Design review of a minibinder against a bacterial SRPBCC family protein

A loop methionine is the landmark of this site on the target, a bacterial SRPBCC family protein. Its flexible, nonpolar side chain shares the surface with prolines, glycines, several aspartates and a stretch of helix.

Target sequence: MATLRTHLTIDRPADEVWSVVSDAGNISAWFPMVKTSEAGGGERHCMLDGDVPLDEEIVTNDADLRRFQYRIVGGGVPVESHLGTVDVLEQGGVSLVVYSTEVTPDEVAGTLGPAIEDGLQGLKSYCESRG

Starting design, 80 residues: MKIIYRFVLVLKDEKGKTLLGSGEAETLEEVIEKAKEIAREAFKKDPSYNAYAVIYEDVYDEETNKQLKKEEKKEIKIER

A model of the two together, with the target as the first chain:
């Protein structure tokens, strides 16, 4: 099992950043590799660049913790097990966002690591351009 | 303007499309070579793999750092 974690600061209040993260079906607006996305019934379905399908289960969407967790359950990303976690923490009027992933098999981490880094940078750019 | 090239390397078979890797470079030639390197490793496991690299061109405004467009540049079948 591989463990991935990246983080950055977003110069916006935590509730504002959380409103973007918690809107699961709108991830294509900010995550660079996601071409289209929709959510409903505890599921999220994406089409990635390269027209690779991605099917996910929403595990946690907790506004008190500002924690979003999801699991890859189908499509073209070759995981055996997966859990992605986005935590939005408030510090001094700005947000610290931590994006982590637990994944098997370990070789998939080489693909996912850069993707979650780009995704988090996309979230930062999206949130900061709306103000 | 700033241009970044990205690739998505996809294995295509009867079951559908599988993501083999992705990456980026500042030139089209570099990004294609990165895709070929990953594909060569995959071919060592199974030389019959049907692998494709889909290349994207991301254009940014240097003054604002906003992404101006994302465009599929080309799709390349990778031969072993």
């Amino acid at each position: 099992m591989a463990t991935l974690r990246t983080h950055l600061t977003i110069d916006r209040p935590a509730d504002e950043v959380w409103s973007v993260v918690s809107d699961a079906g709108n991830i294509s607006a900010w995550f660079p590799m996601v071409k289209t996305s929709e959510a409903g019934g505890g599921e999220r379905h994406c089409m990635l660049d390269g027209d690779v399908p991605l099917d996910e289960e929403i595990v946690t969407n907790d506004a008190d913790l500002r924690r979003f967790q999801y699991r890859i359950v189908g499509g073209g990303v070759p995981v055996e097990s997966h859990l992605g976690t986005v935590d939005v923490l408030e510090q001094g009027g700005v947000s610290l966002v931590v994006y982590s992933t637990e994944v098997t098999p370990d070789e998939v981490a080489g693909t996912l690591g850069p993707a979650i880094e780009d995704g988090l940078q996309g979230l930062k750019s999206y949130c900061e351009s709306r103000g | 303007m700033k241009i970044i090239y990205r690739f998505v390397l996809v294995l295509k078979d009867e079951k559908g499309k599988t993501l083999l890797g992705s990456g980026e470079a500042e030139t089209l030639e570099e990004v294609i070579e990165k895709a070929k390197e990953i594909a060569r490793e995959a071919f060592k496991k199974d030389p019959s793999y049907n692998a494709y690299a889909v290349i994207y061109e991301d254009v940014y405004d240097e003054e604002t750092n906003k992404q101006l467009k994302k465009e599929e540049k080309k799709e390349i079948k990778i031969e072993r």

The binder meets the site with four strands. On strand 2, its L19 rests against target M33, V77 and T111 and forms a backbone hydrogen bond with target G76. Binder R6, V8, V10, V54, Y56 and K70 engage the target loop running from D49 to V52. All structures and outcomes here are computed predictions, and none has been checked by experiment.

Variant 1. The swap S22V, on binder strand 2, is predicted to diminish binding sharply. The original serine only grazes target M33 and T111, and with valine the model cannot place the binder with confidence. There are therefore no reliable new contacts to explain the drop. The starting design remains the running best.

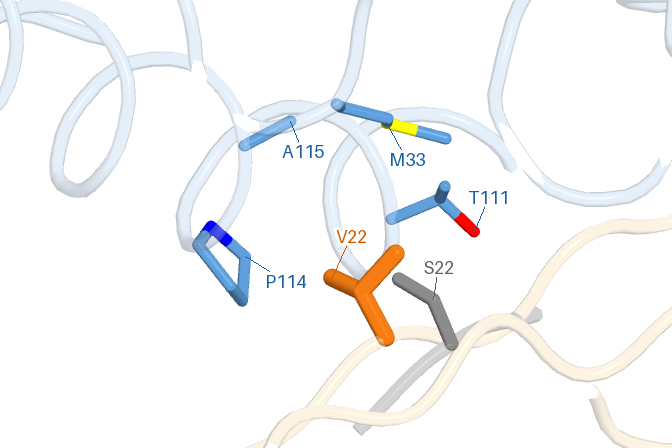
The S22V swap beside target M33, T111, P114 and A115, with the old side chain gray, the new one orange and target residues blue. Dashes in these pictures mark polar contacts in a single prediction; some don't hold up in repeat predictions, and the text doesn't count them.

Variant 2. With D58F on strand 3, the design is far less likely to bind, by the model. The aspartate has no consistent contact with the target, and the phenylalanine variant yields no trustworthy complex, so the cause stays unclear. The swap is dropped.

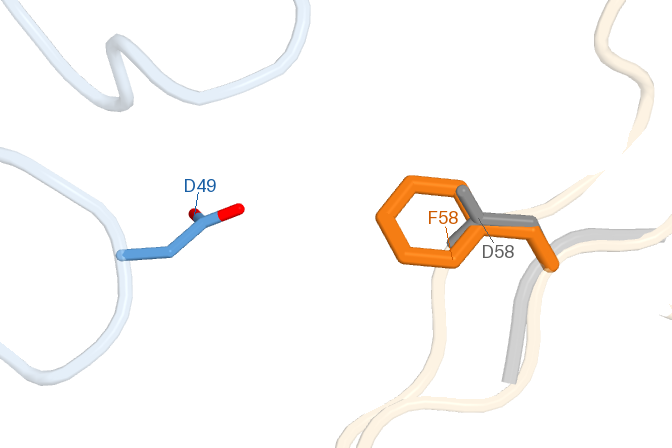
The D58F variant laid onto the earlier design's pose, with target D49.

Variant 3. E24K, on strand 2, is predicted to boost binding. The glutamate holds a negative charge close to target D118, whereas lysine forms a salt bridge with that aspartate. Turning repulsion into attraction probably accounts for the gain, even though binder V8 loses contact with target M33. This variant becomes the running best.

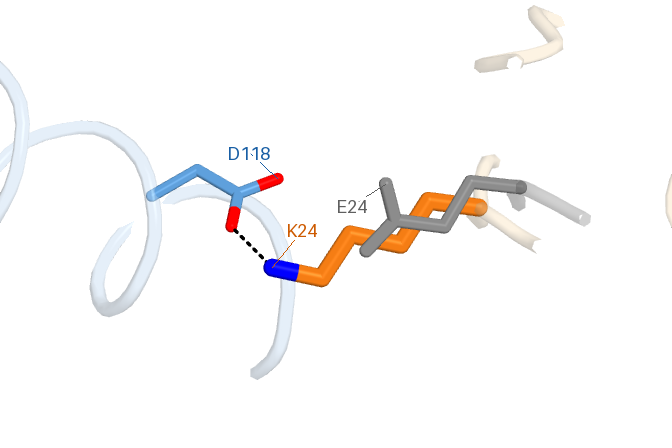
The E24K swap with target D118.

Variant 4. Introducing S22D makes the design much less likely to bind, by the model. Aspartate presses against target M33, which serine only skims, and binder V8 regains its own contact there. Added contact need not be favorable: a carboxylate on so short a side chain may be held against nonpolar surface, where it is poorly solvated. The running best keeps serine.

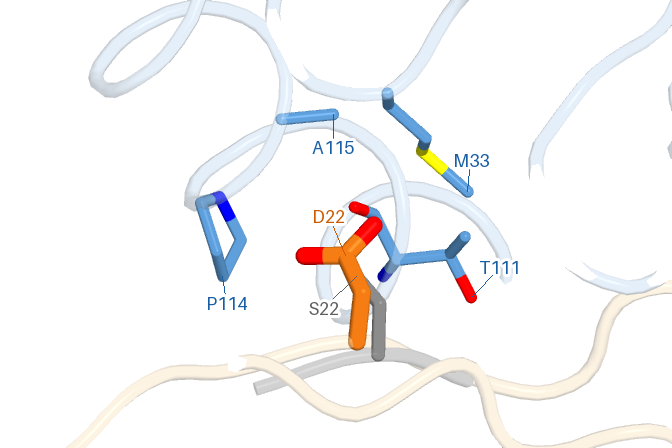
The S22D swap among target M33, T111, P114 and A115.

Variant 5. S22E leaves predicted binding about level. Glutamate also lies against target M33, as does binder V8, but its charge comes near target D118, and binder L20 loses a backbone hydrogen bond to target T111. The contacts do not show why it fares so much better than aspartate, though its extra length may let the charge reach water. It is not carried forward.

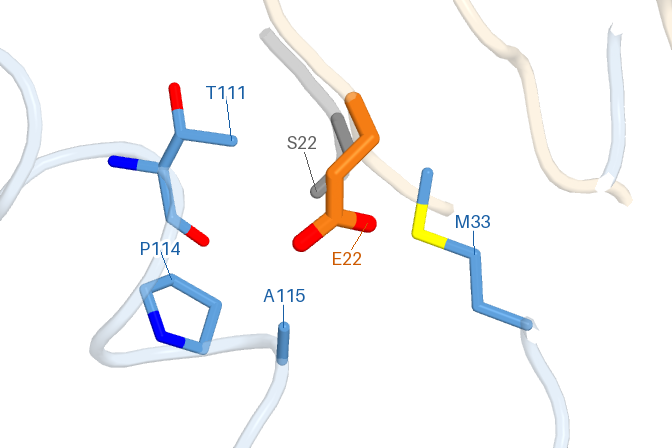
The S22E swap with target M33, T111, P114 and A115.

Variant 6. With Y56F on strand 3, the design is about as likely to bind as the running best, by the model. Removing the hydroxyl removes a hydrogen bond to the backbone of target G50, while the ring still leans on target D49. That bond seems to add little, perhaps because water can satisfy the same groups. Tyrosine stays.

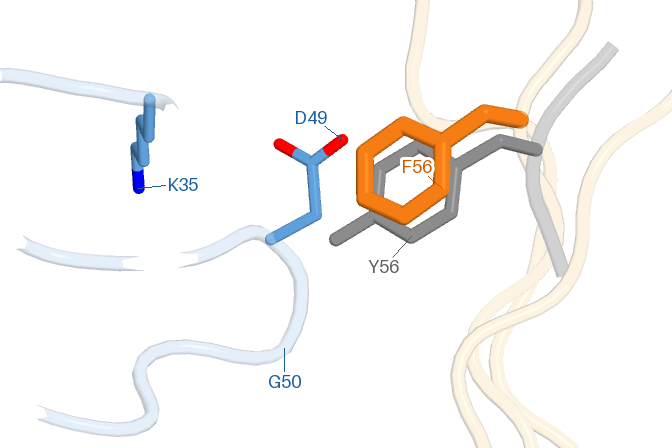
The Y56F swap near target K35, D49 and G50.

Variant 7. L19V, on strand 2, is predicted to diminish binding. The backbone hydrogen bond with target G76 survives, but the shorter side chain gives up target V77 and T111 and meets V52 instead. Binder L20 also loses its hydrogen bond to T111. New contacts from binder V8 to target M33 and from binder K17 to the backbone of target G50 do not make up the difference. Leucine's reach across the nonpolar patch appears to matter, and it is retained.

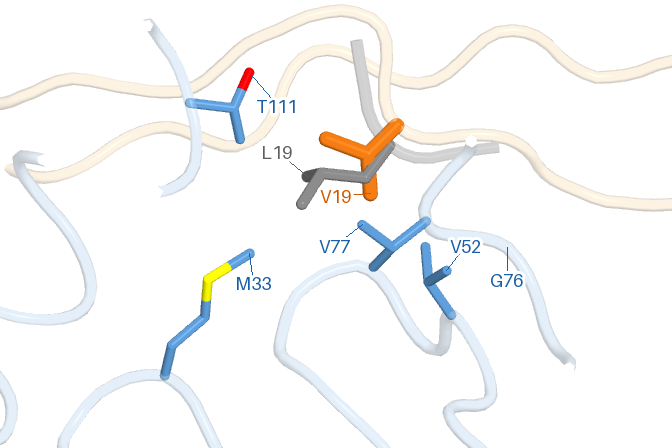
The L19V swap among target M33, V52, G76, V77 and T111.

Variant 8. S22V, now on the design carrying K24, makes binding more likely, by the model. Valine settles against target M33 and A115, where serine offers only glancing contact with M33 and T111. A compact hydrophobic side chain plausibly suits these nonpolar neighbors. Only E24K separates this variant from variant 1, which suggests that valine helps once the repulsion at target D118 is relieved. The running best now carries both swaps.

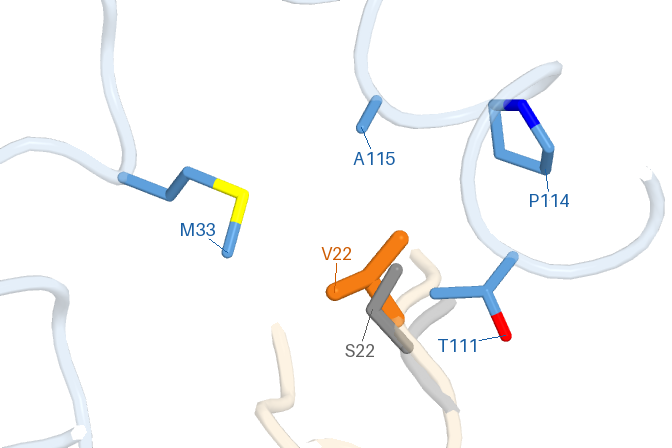
The S22V swap shown with target M33, T111, P114 and A115.

Variant 9. The strand 3 swap D58M is predicted to boost binding. The aspartate brushes target P32 in the running best, and methionine has no lasting target contact, so the benefit looks indirect. Binder R6 gains contact with target M33 and a salt bridge with target D118, while binder K24 lies less snugly against D118. Removing a negative charge from the binder may free R6 to engage the acidic site. M58 joins the running best.

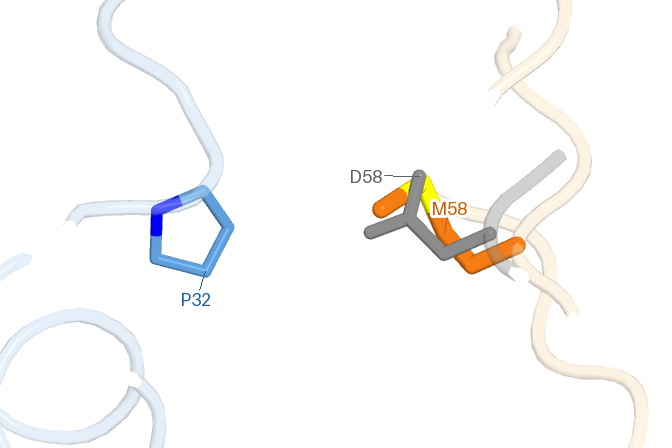
The D58M swap with target P32.

Variant 10. V54H, on strand 3, has little effect on predicted binding. Histidine sits against target G50 just as valine does. Binder K17 picks up close contact and a salt bridge with target D51, without evident benefit. The running best is unchanged.

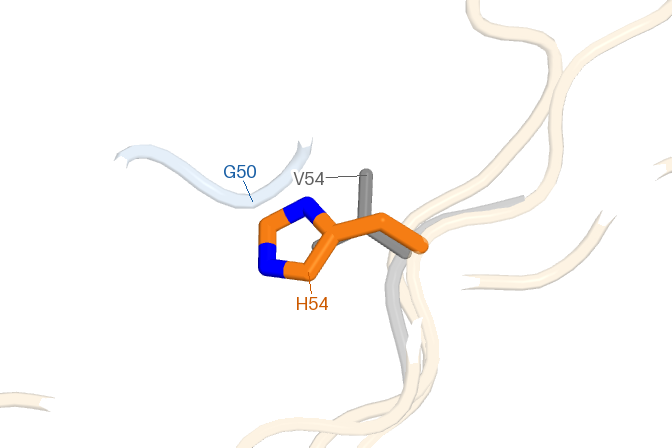
The V54H swap beside target G50.

Variant 11. Combining L11N, K17T and M58F gives a design that is more likely to bind, by the model. Binder position 11, on strand 1, has no regular target contact with either side chain, and position 17, on strand 2, continues to skim the target loops around G50 and G76. F58 adds a contact that methionine lacks, lying against target P32. Elsewhere, binder V8 gains target G50, binder V10 loses target V52, and binder R6 loses both target M33 and its salt bridge with target D49. Aromatic rings often pair well with proline, but no swap can be credited separately here. All three enter the running best, so phenylalanine at 58 is accommodated in this setting, unlike in variant 2.

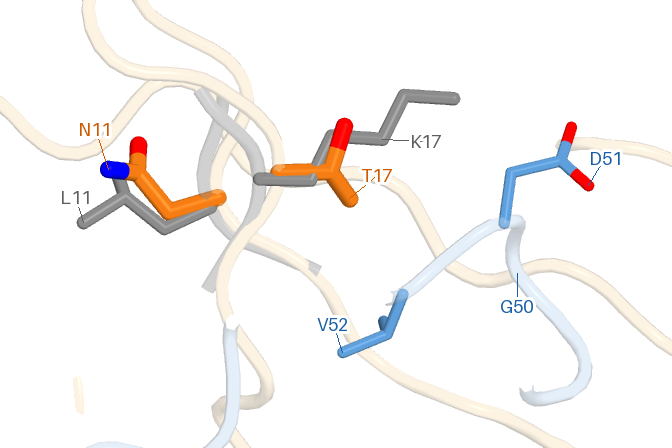
The K17T and L11N swaps with target G50, D51 and V52.

Variant 12. Together, V10L, Y56I and K70Y are predicted to diminish binding. On strand 1, L10 makes firmer contact with target G50 than valine does. Binder I56 still touches target D49 but lacks the hydrogen bond to G50. On strand 4, Y70 contacts and hydrogen bonds to D49, giving up lysine's salt bridge there and its hydrogen bond to the backbone of target P32. Binder V8, L19 and V22 also lose contact with target G50, M33 and T111, respectively. The lost charge pair and looser packing could both contribute, but the swaps cannot be separated. None is kept.

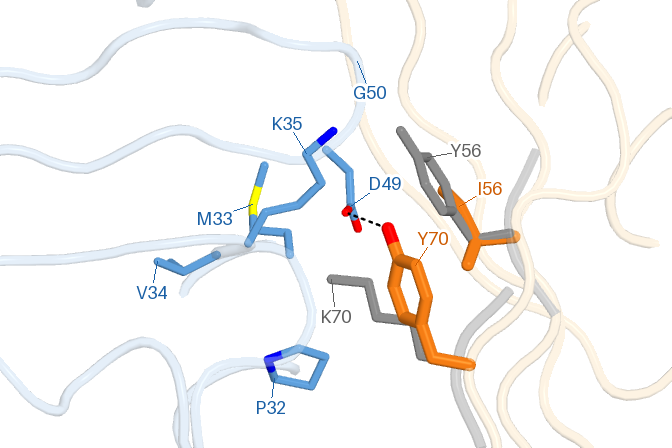
The K70Y and Y56I swaps with target P32 through K35, D49 and G50.

Variant 13. K24R makes the design neither more nor less likely to bind, by the model. Arginine preserves the salt bridge with target D118, suggesting that positive charge matters more here than the shape of the group carrying it. Lysine stays.

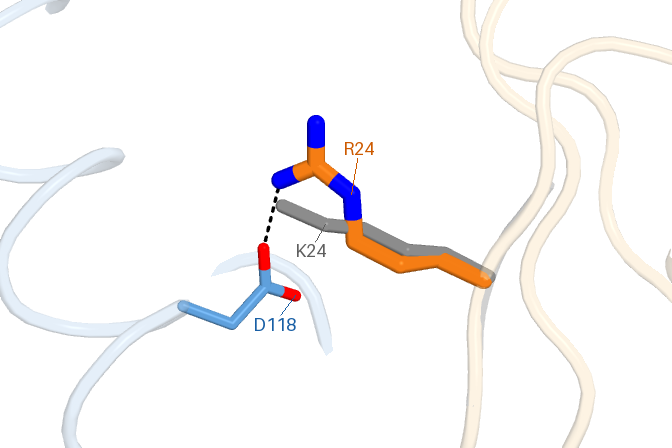
The K24R swap beside target D118.

Variant 14. With V54Y, predicted binding is essentially unchanged. Tyrosine takes over valine's contact with target G50, while binder V8 loses its own. As with histidine, the position seems to have room for a ring but little use for one. The running best keeps valine.

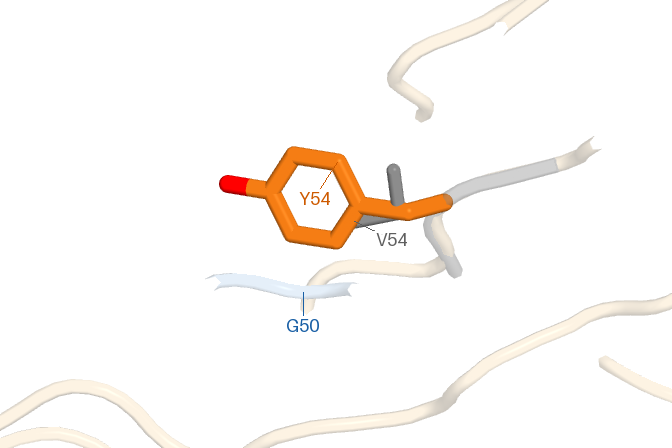
The V54Y swap with target G50.

Variant 15. N65S, in a binder loop, leaves the modelled likelihood of binding much the same. Serine sits against target S125, which asparagine scarcely reaches. This small polar contact is apparently worth little, and the swap is set aside.

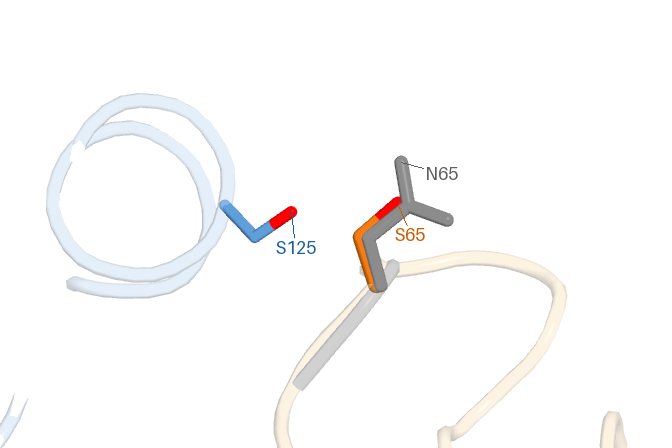
The N65S swap near target S125.

Variant 16. Y56L is predicted to leave binding about where it is. Leucine maintains contact with target D49 without the hydrogen bond to G50, and binder V8 and V22 lose contact with target G50 and T111, respectively. Taken with Y56F, this suggests that neither the hydroxyl nor the aromatic ring is essential. The running best retains tyrosine.

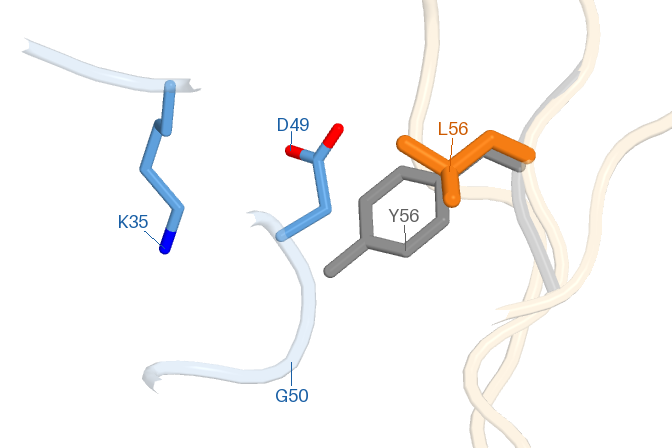
The Y56L swap with target K35, D49 and G50.

Variant 17. After the loop swap K66E, the design is about equally likely to bind, by the model. Both side chains lie against target S129, whose lack of charge may explain why the reversal is tolerated. Binder N65 gains a backbone hydrogen bond to target S125, while binder L19 loses contact with target M33. The swap is not adopted.

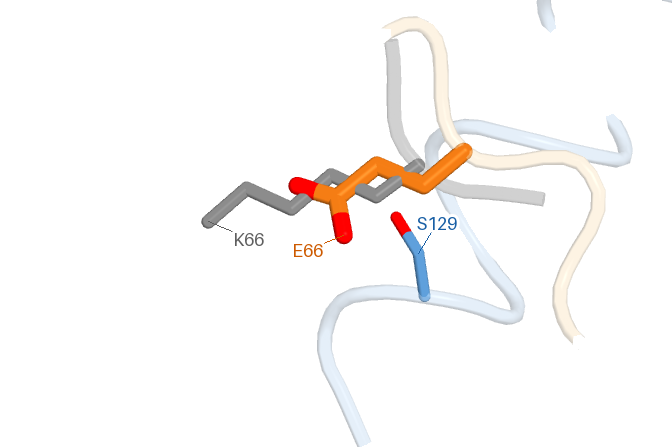
The K66E swap beside target S129.

Variant 18. R6W, on strand 1, is predicted to diminish binding. Arginine contacts target P32 and D118 and forms a salt bridge with the latter. Tryptophan still touches D118, but loses P32 and cannot pair with the charge. Those losses probably outweigh a new salt bridge from binder K45 to target E107 and a backbone hydrogen bond from binder N65 to target S125. Arginine stays.

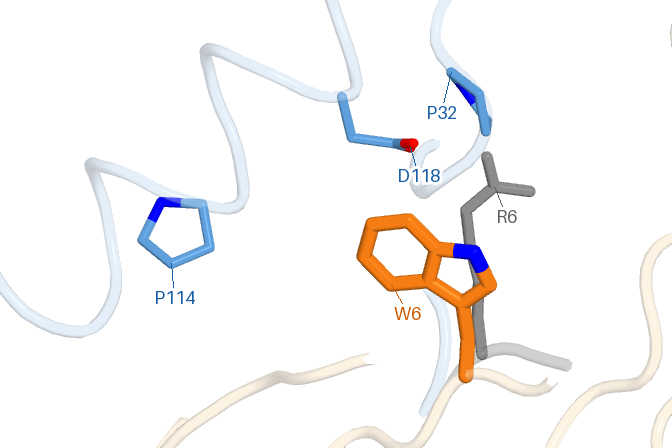
The R6W swap among target P32, P114 and D118.

The best design overall is variant 11, which differs from the start by L11N, K17T, S22V, E24K and D58F. By the model, it is far more likely to bind than the starting design, and its interface is predicted with confidence.

Final sequence: MKIIYRFVLVNKDEKGTTLLGVGKAETLEEVIEKAKEIAREAFKKDPSYNAYAVIYEFVYDEETNKQLKKEEKKEIKIER

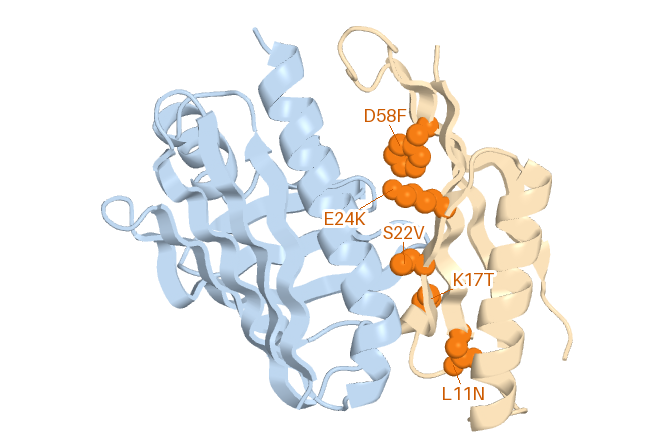
The whole final complex, with the target pale blue, the binder pale orange and the side chains that differ from the start as orange spheres.

The predictions favor a binder that covers the nonpolar patch around target M33 and brings positive charge to the site's aspartates. Strand 2 carries much of this. It needs a side chain with leucine's reach at position 19 to span target M33, V77 and T111, alongside the backbone pairing with G76. Lysine or arginine suits binder position 24, opposite target D118, and valine suits position 22, though its benefit appears only with K24 in place.

On the other strands, the favored design has arginine at 6 for target D118, lysine at 70 for target D49 and the P32 backbone, and an uncharged, hydrophobic residue at 58 once the strand 2 swaps are present. The evidence for binder K70, and for F58 over methionine, comes only from combined swaps. Binder V8, V54 and Y56 cover target D49 and G50, with latitude at 54 and 56, and loop positions 65 and 66 also tolerate the swaps tried.

The predictions argue against an acidic residue at binder position 24, aspartate at 22, a shortened side chain at 19, and trading the charge at 6 for aromatic bulk. They also suggest removing the repulsion at target D118 before judging added hydrophobic side chains.